Scientist: The target is a transcriptional regulator from Acidithiobacillus, possibly just one domain of it: MNLISYLDEFGNSALAQALGVTPSLISQWKTGRRNISPESAIRIERATAGAVTRAELRPDIFGPLGGIRDQGAV

The starting binder is a nanobody of 121 residues: QVQLVESGGGLVQAGDSLRLSCAASGLTFSSSIMGWFRQAPGREREFVASIRVSSGKTYGTDSVKGRFAISRDNAKNTMYLQMNSLKPEDTAVYYCAAVDLRDPGGVFQYWGQGTQVTVSS

This is the structural model for those sequences.
């Protein structure tokens, strides 16, 4: 699931409680007003049991092409 | 105590259909979200589909949309996954999972033991 669909179904308060963060931070992530750190992406994945993955949240870091920054052209 | 028991897995050929069942007990089924997850060898567990039991509202991952259908039978406290047009990449252990919306956690906290689905080419 993407984060927005997860939060529409399960609620912002439930995820905030599971992560030990404020519902305001969850709302900022949902609206895109705050970037989701790589560490927070991992914590969200764990808290949602993989329903929302770190690759879904940060495809630039955890997606198929993520982390290619030191590979050089081949 | 909550128990989720999957059934209906097996060995099938590509293009075949299979129906998984998840019998739930020890939770309030009508206030639950039920879901299917799968894990292939060497891969991370992935979300497949979910249903909010009260409304029948469903979500499914893009890779299974149009091929898999999730449903429930409130009288039997049972969720189903109808899997059509099966592909070798659907091969995995399929897990039933649940959230009781009356509980404060709000995450998938109850899990079955899994049922193997194998799709040969």
């Amino acid at each position: 699931m993407n984060l927005i669909s997860y939060l529409d179904e399960f609620g912002n308060s439930a995820l905030a409680q599971a992560l030990g963060v404020t519902p305001s931070l969850i709302s900022q992530w949902k609206t895109g007003r705050r970037n989701i750190s790589p560490e927070s992406a991992i914590r969200i994945e764990r808290a949602t049991a993989g329903a929302v993955t770190r690759a879904e949240l940060r495809p630039d870091i955890f997606g198929p092409l993520g982390g290619i920054r030191d590979q050089g052209a081949v | 105590q909550v128990q989720l028991v999957e059934s209906g897995g097996g060995l099938v050929q590509a293009g075949d259909s299979l129906r998984l069942s998840c019998a739930a007990s020890g939770l309030t089924f009508s206030s639950s979200i039920m879901g299917w997850f799968r894990q292939a060898p060497g891969r991370e567990r992935e979300f497949v589909a979910s249903i909010r039991v009260s409304s029948g509202k469903t979500y499914g991952t893009d890779s299974v949309k149009g091929r898999f259908a999730i449903s429930r039978d409130n009288a039997k406290n049972t969720m189903y996954l109808q899997m059509n047009s099966l592909k070798p990449e659907d091969t995995a252990v399929y897990y039933c999972a649940a959230v009781d919306l009356r509980d404060p956690g709000g995450v998938f906290q109850y899990w079955g033991q899994g049922t193997q689905v194998t799709v040969s080419s």

Which site are we looking at?

Colleague: A mostly helical patch, including target residues Tyr6, Glu9, Phe10, Ala14, Gln17 and Ala18, with a loop at Ala49 to Ala51. Numbering is sequential along each chain, not by an antibody scheme. Every structure and binding outcome here is predicted rather than measured. The starting nanobody has no reliable placement on the target, and each round is compared with the parent sequence, the best design so far.

Scientist: If the binder adopts Ile33→Glu in CDR1, is it worth keeping?

Colleague: No, predicted binding declines. A branched hydrocarbon becomes a carboxylate, which is costly to bury, but neither version docks convincingly, so no contact explains the drop.

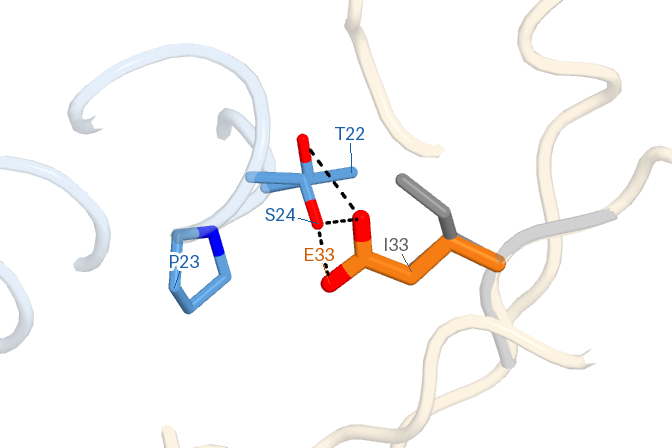
Ile33→Glu near target Thr22, Pro23 and Ser24, with the old binder laid onto the new pose, the old side chain gray, the new one orange and target residues blue. Throughout, dashed lines are the polar contacts of just the one model drawn; only those that persist from model to model count as bonds in the text.

Scientist: Would you expect Tyr59→Val in CDR2, with Phe108→Pro in CDR3, to destabilise the complex?

Colleague: Yes, it is likely destabilised. The binder gives up aromatic rings in both loops, and proline also restricts the backbone. With the placement still uncertain, neither mutation can be singled out.

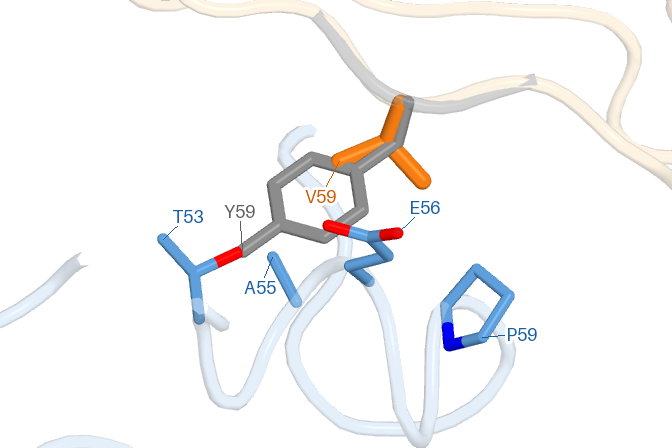
Tyr59→Val near target Thr53, Ala55, Glu56 and Pro59, with the old binder laid onto the new pose.

Scientist: If we swap in Tyr59→Asn and, in CDR3, Val99→Asn, does the binder hold on any differently?

Colleague: Yes, it is predicted to lose hold. Small polar amides replace a ring and a hydrophobic branch. Lost packing surface may matter, though there is no dependable pose to check.

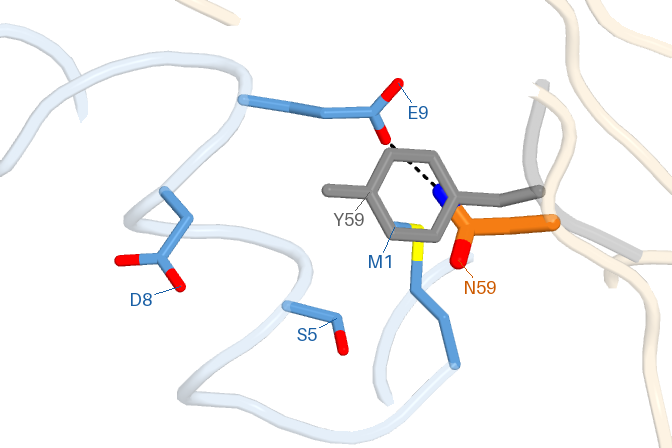
Tyr59→Asn beside target Met1, Ser5, Asp8 and Glu9.

Scientist: Does Arg52→Asp in CDR2, with Phe108→Val, raise, lower or preserve binding?

Colleague: It lowers predicted binding. One mutation reverses a charge and the other shrinks a hydrophobic side chain. The binder remains unsettled, and either could be responsible.

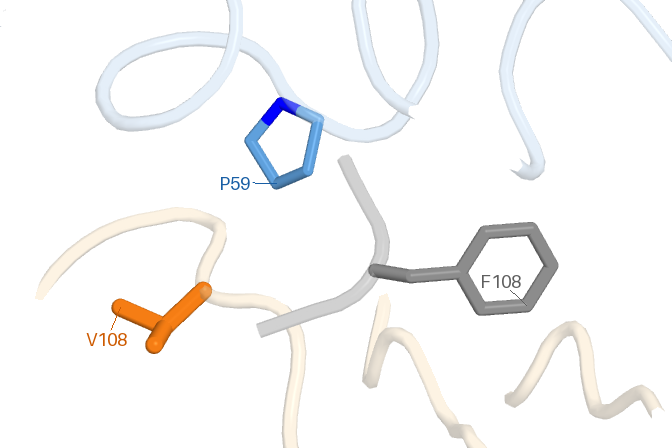
Phe108→Val near target Pro59, with the old binder laid onto the new pose.

Scientist: Imagine a binder differing from the parent sequence only by Tyr59→Ile. How would its affinity compare?

Colleague: Its predicted affinity is lower. Isoleucine is hydrophobic but lacks tyrosine's flat ring and hydroxyl, so hydrophobicity alone seems insufficient here. No trustworthy contacts confirm that.

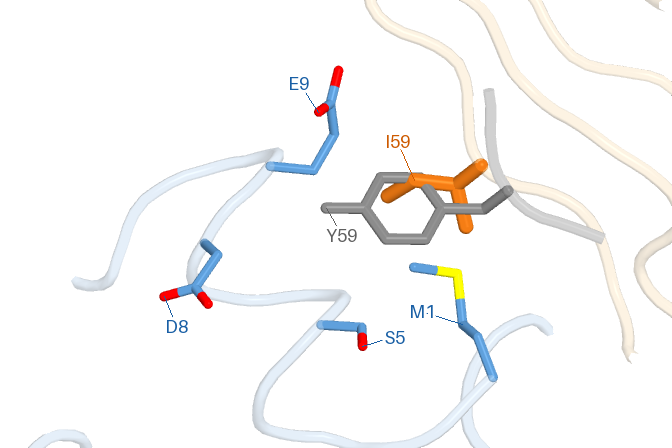
Tyr59→Ile beside target Met1, Ser5, Asp8 and Glu9.

Scientist: Does Phe29→Asp in CDR1, together with Arg52→Asp, weaken the interaction?

Colleague: Yes, the modelled interaction weakens. Both mutations make the binder more negative, and Phe29 may help support its own loop. Without a settled complex, the cause stays open.

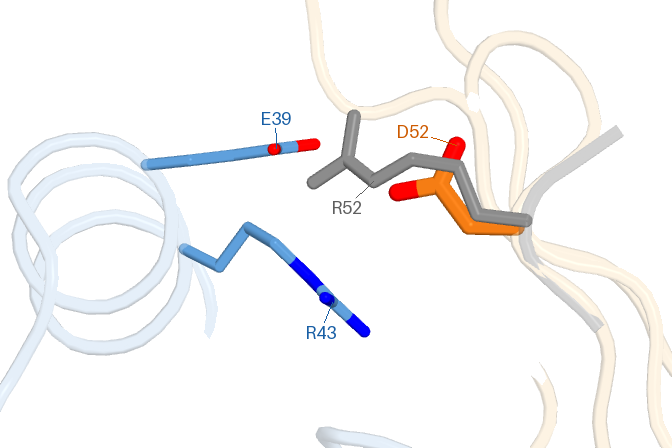
Arg52→Asp near target Glu39 and Arg43, with the old binder laid onto the new pose.

Scientist: Would Phe108→Leu be worth keeping by itself?

Colleague: No, computed binding declines. Leucine keeps much of the hydrophobic bulk, which suggests the ring's size or shape matters, although the docking is too uncertain to identify a partner.

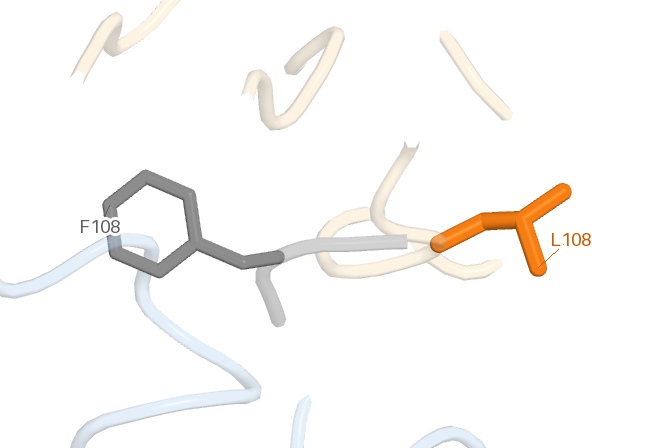
Phe108→Leu, with the old binder laid onto the new pose and no target residue close enough to draw.

Scientist: Would Tyr59→His, with Val107→Ile in CDR3, destabilise the complex?

Colleague: No, stability likely stays about the same, and the parent sequence stands. Histidine retains a flat polar ring and isoleucine adds just one carbon. Both may be tolerated, or their effects may cancel; the pose remains unresolved.

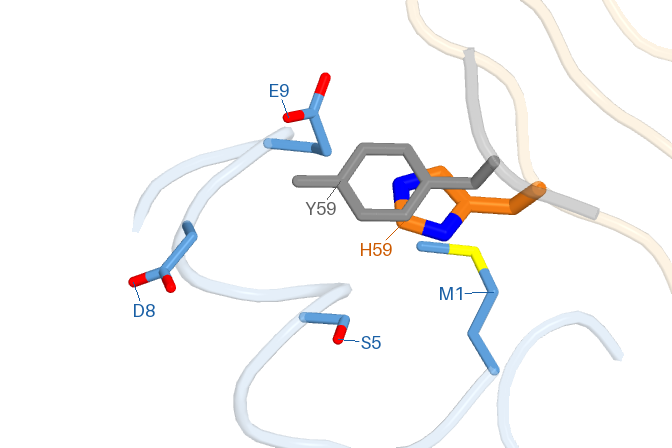
Tyr59→His beside target Met1, Ser5, Asp8 and Glu9.

Scientist: With Lys57→Thr in CDR2 and Val107→Ile, does the binder hold on differently?

Colleague: Yes, its predicted hold loosens. Threonine removes a long, positively charged side chain. That makes it a suspect, but this is a double mutation with no credible pose.

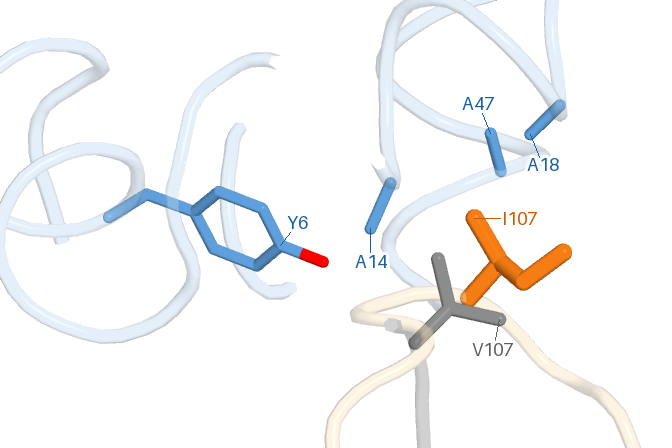
Val107→Ile beside target Tyr6, Ala14, Ala18 and Ala47.

Scientist: Does Arg52→Leu raise, lower or preserve binding?

Colleague: It lowers it in the prediction. Even without introducing an acid, replacing arginine is unfavorable. Its charge or hydrogen bonding may matter, though no reliable contacts show how.

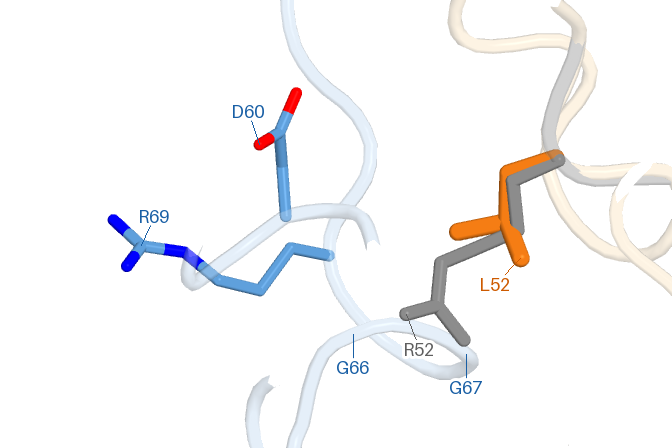
Arg52→Leu near target Asp60, Gly66, Gly67 and Arg69, with the old binder laid onto the new pose.

Scientist: How would affinity compare with Val99→Ser and Phe108→Gln?

Colleague: Expected affinity is lower than the parent sequence's. Both CDR3 positions turn from hydrophobic to polar. The binder still finds no definite placement, so the starting sequence remains the parent.

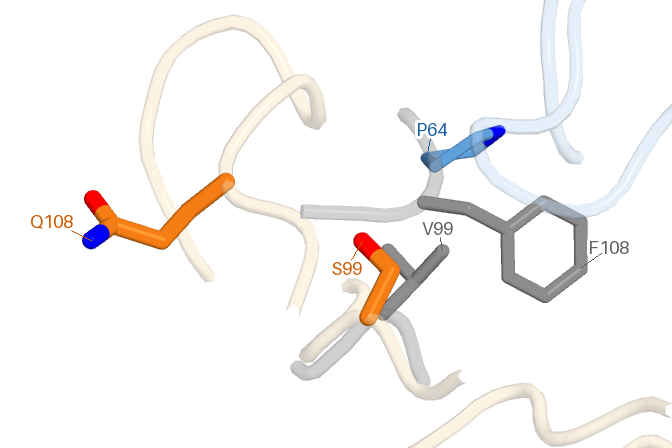
Phe108→Gln and Val99→Ser near target Pro64, with the old binder laid onto the new pose.

Scientist: Do Gly105→Pro and Gly106→Ala, both in CDR3, weaken the interaction?

Colleague: No, the predicted interaction tightens, and this becomes the parent sequence. A credible pose now appears. Binder Pro105 rests against target Gln17 and Ala18, while Ala106 grazes target Phe10 and Ala14. Glycines leave a loop flexible, so replacing them plausibly steadies CDR3 and adds nonpolar surface against the helix. The credit belongs to the pair.

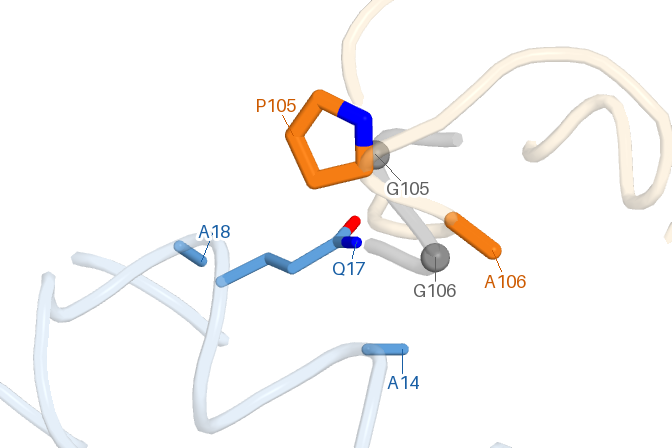
Gly105→Pro and Gly106→Ala beside target Ala14, Gln17 and Ala18.

Scientist: Would Arg52→His with Phe108→Thr be worth keeping?

Colleague: No, predicted binding declines sharply, and the reliable pose is lost. In the parent sequence, Arg52 makes a salt bridge with target Glu9 and a hydrogen bond to its backbone, while Phe108 lies against target Phe10. Histidine is shorter and mostly uncharged, and threonine has no ring. These roles could explain the earlier losses at both positions, but this round cannot divide the blame.

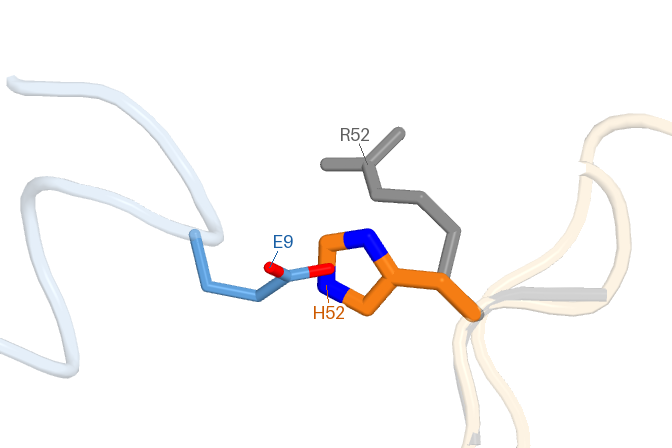
Arg52→His beside target Glu9, with the variant laid onto the earlier design's pose.

Scientist: Would you expect Pro104→Tyr and Val107→Ile in CDR3 to destabilise the complex?

Colleague: No, it is likely stabilised by a large margin, and both mutations enter the parent sequence. Pro104 only brushes target Gln17, whereas Tyr104 packs against it, presumably because its ring reaches farther and offers a broad face. Val107 skims target Tyr6, Ala14, Ala18 and Ala47; Ile107 lightly touches just Ala18 and Ala47. The contacts point toward tyrosine, though the mutations arrive together.

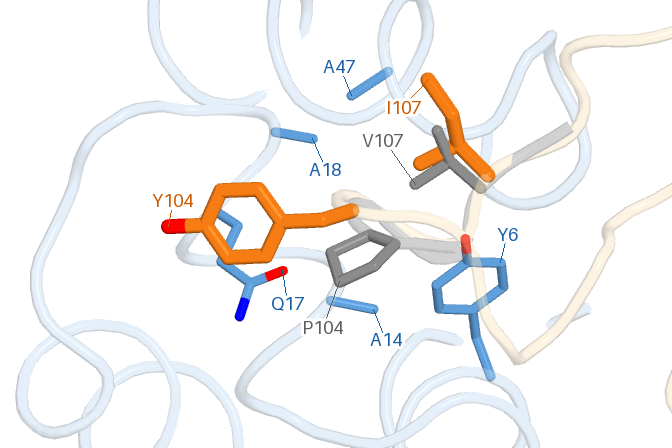
Pro104→Tyr and Val107→Ile beside target Tyr6, Ala14, Gln17, Ala18 and Ala47.

Scientist: If we swap in Lys57→Arg, does the binder hold on any differently?

Colleague: Not really; the predicted hold is much as before, so lysine stays. Either side chain forms a salt bridge with target Glu9, suggesting that a positive charge on a long arm is what counts. Binder Phe37 also gains packing against target Ala51, without a clear benefit.

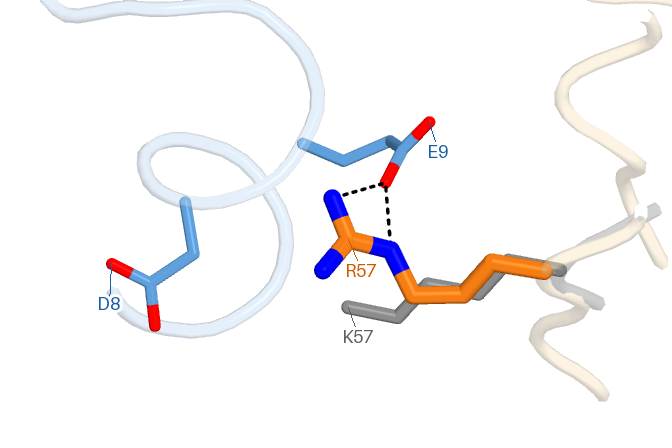
Lys57→Arg beside target Asp8 and Glu9.

Scientist: Does Val99→Ile raise, lower or preserve binding?

Colleague: It raises predicted binding and joins the parent sequence. Both side chains sit against target Phe10, and the extra carbon may fill that space better. Elsewhere, binder framework residue Phe37 gains packing on target Ala51, and Arg45 settles against target Ala49 and hydrogen-bonds to its backbone. Binder Arg52 loses its salt bridge with Glu9, so the gain may reflect a shift across the interface.

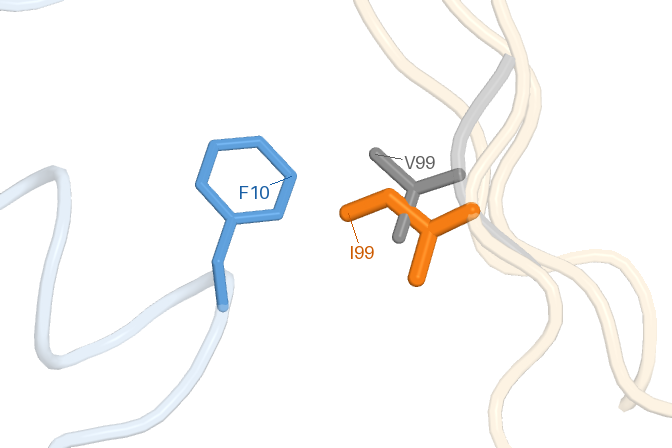
Val99→Ile beside target Phe10.

Scientist: Imagine changing only Tyr104→Pro. How would affinity compare?

Colleague: Predicted affinity is lower, so tyrosine stays. Packing against target Gln17 dwindles to a glancing touch, and binder Arg52 loses its hydrogen bond to the Glu9 backbone. This reversal isolates position 104 and supports a contribution from tyrosine itself.

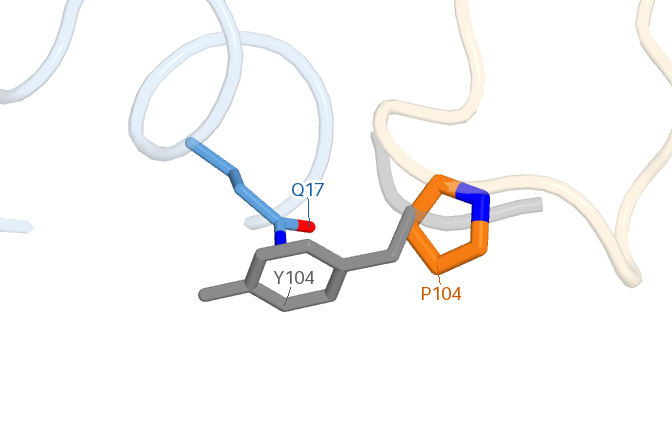
Tyr104→Pro beside target Gln17.

Scientist: Does Tyr104→Pro together with Ala106→Gly weaken the interaction?

Colleague: Yes, the computed interaction weakens, and neither is kept. Proline again makes little contact with target Gln17. Ala106 grazes target Ala14, while glycine grazes both Ala14 and Phe10. Since the proline mutation is unfavorable alone, alanine's own contribution remains unclear.

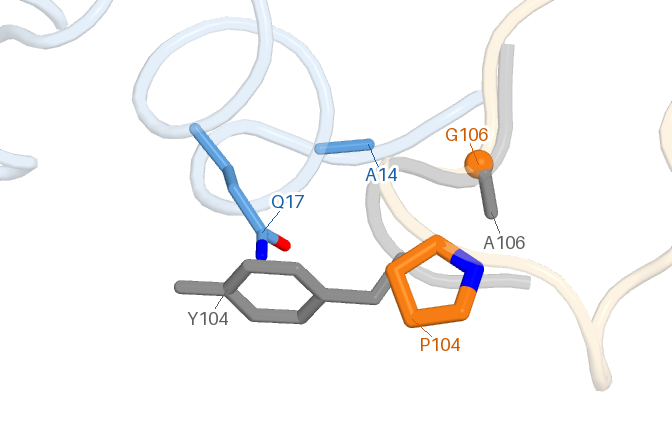
Tyr104→Pro and Ala106→Gly beside target Ala14 and Gln17.

Scientist: Which design comes out best overall?

Colleague: The one carrying Val99→Ile, Pro104→Tyr, Gly105→Pro, Gly106→Ala and Val107→Ile, all in CDR3. It has a confidently modelled interface and is predicted to bind far better than the start: QVQLVESGGGLVQAGDSLRLSCAASGLTFSSSIMGWFRQAPGREREFVASIRVSSGKTYGTDSVKGRFAISRDNAKNTMYLQMNSLKPEDTAVYYCAAIDLRDYPAIFQYWGQGTQVTVSS

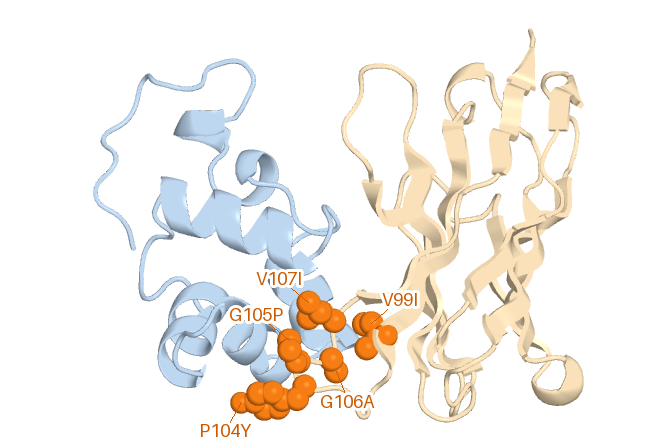
The whole final complex, with the target pale blue, the binder pale orange and side chains that differ from the start as orange spheres.

Scientist: So what does this target want from a binder?

Colleague: The predictions favor a hydrophobic cradle around target Phe10, built from binder Ile33, Phe47, Ser50, Ile99 and Phe108, with isoleucine preferred over valine at 99. Target Glu9 suits long, positive side chains: lysine or arginine at 57 for the salt bridge, and Arg52 for the backbone hydrogen bond. Binder Tyr59 packs against target Met1 and Glu9, and only histidine, in a double mutation, appears tolerated there.

Along target Gln17 and Ala18, they favor Tyr104 and a less flexible CDR3, with Pro105 and Ile107 supplying nonpolar contact. Binder framework residues Phe37, Arg45 and Trp111 cover target Ala49, with Phe37 also reaching Ala51. Binder Glu44 lies near target Glu45, a possible repulsion that remains untested.

The predictions argue against polar or smaller replacements around Phe10, removing positive charge near Glu9, and giving up the rings at binder positions 59, 104 and 108.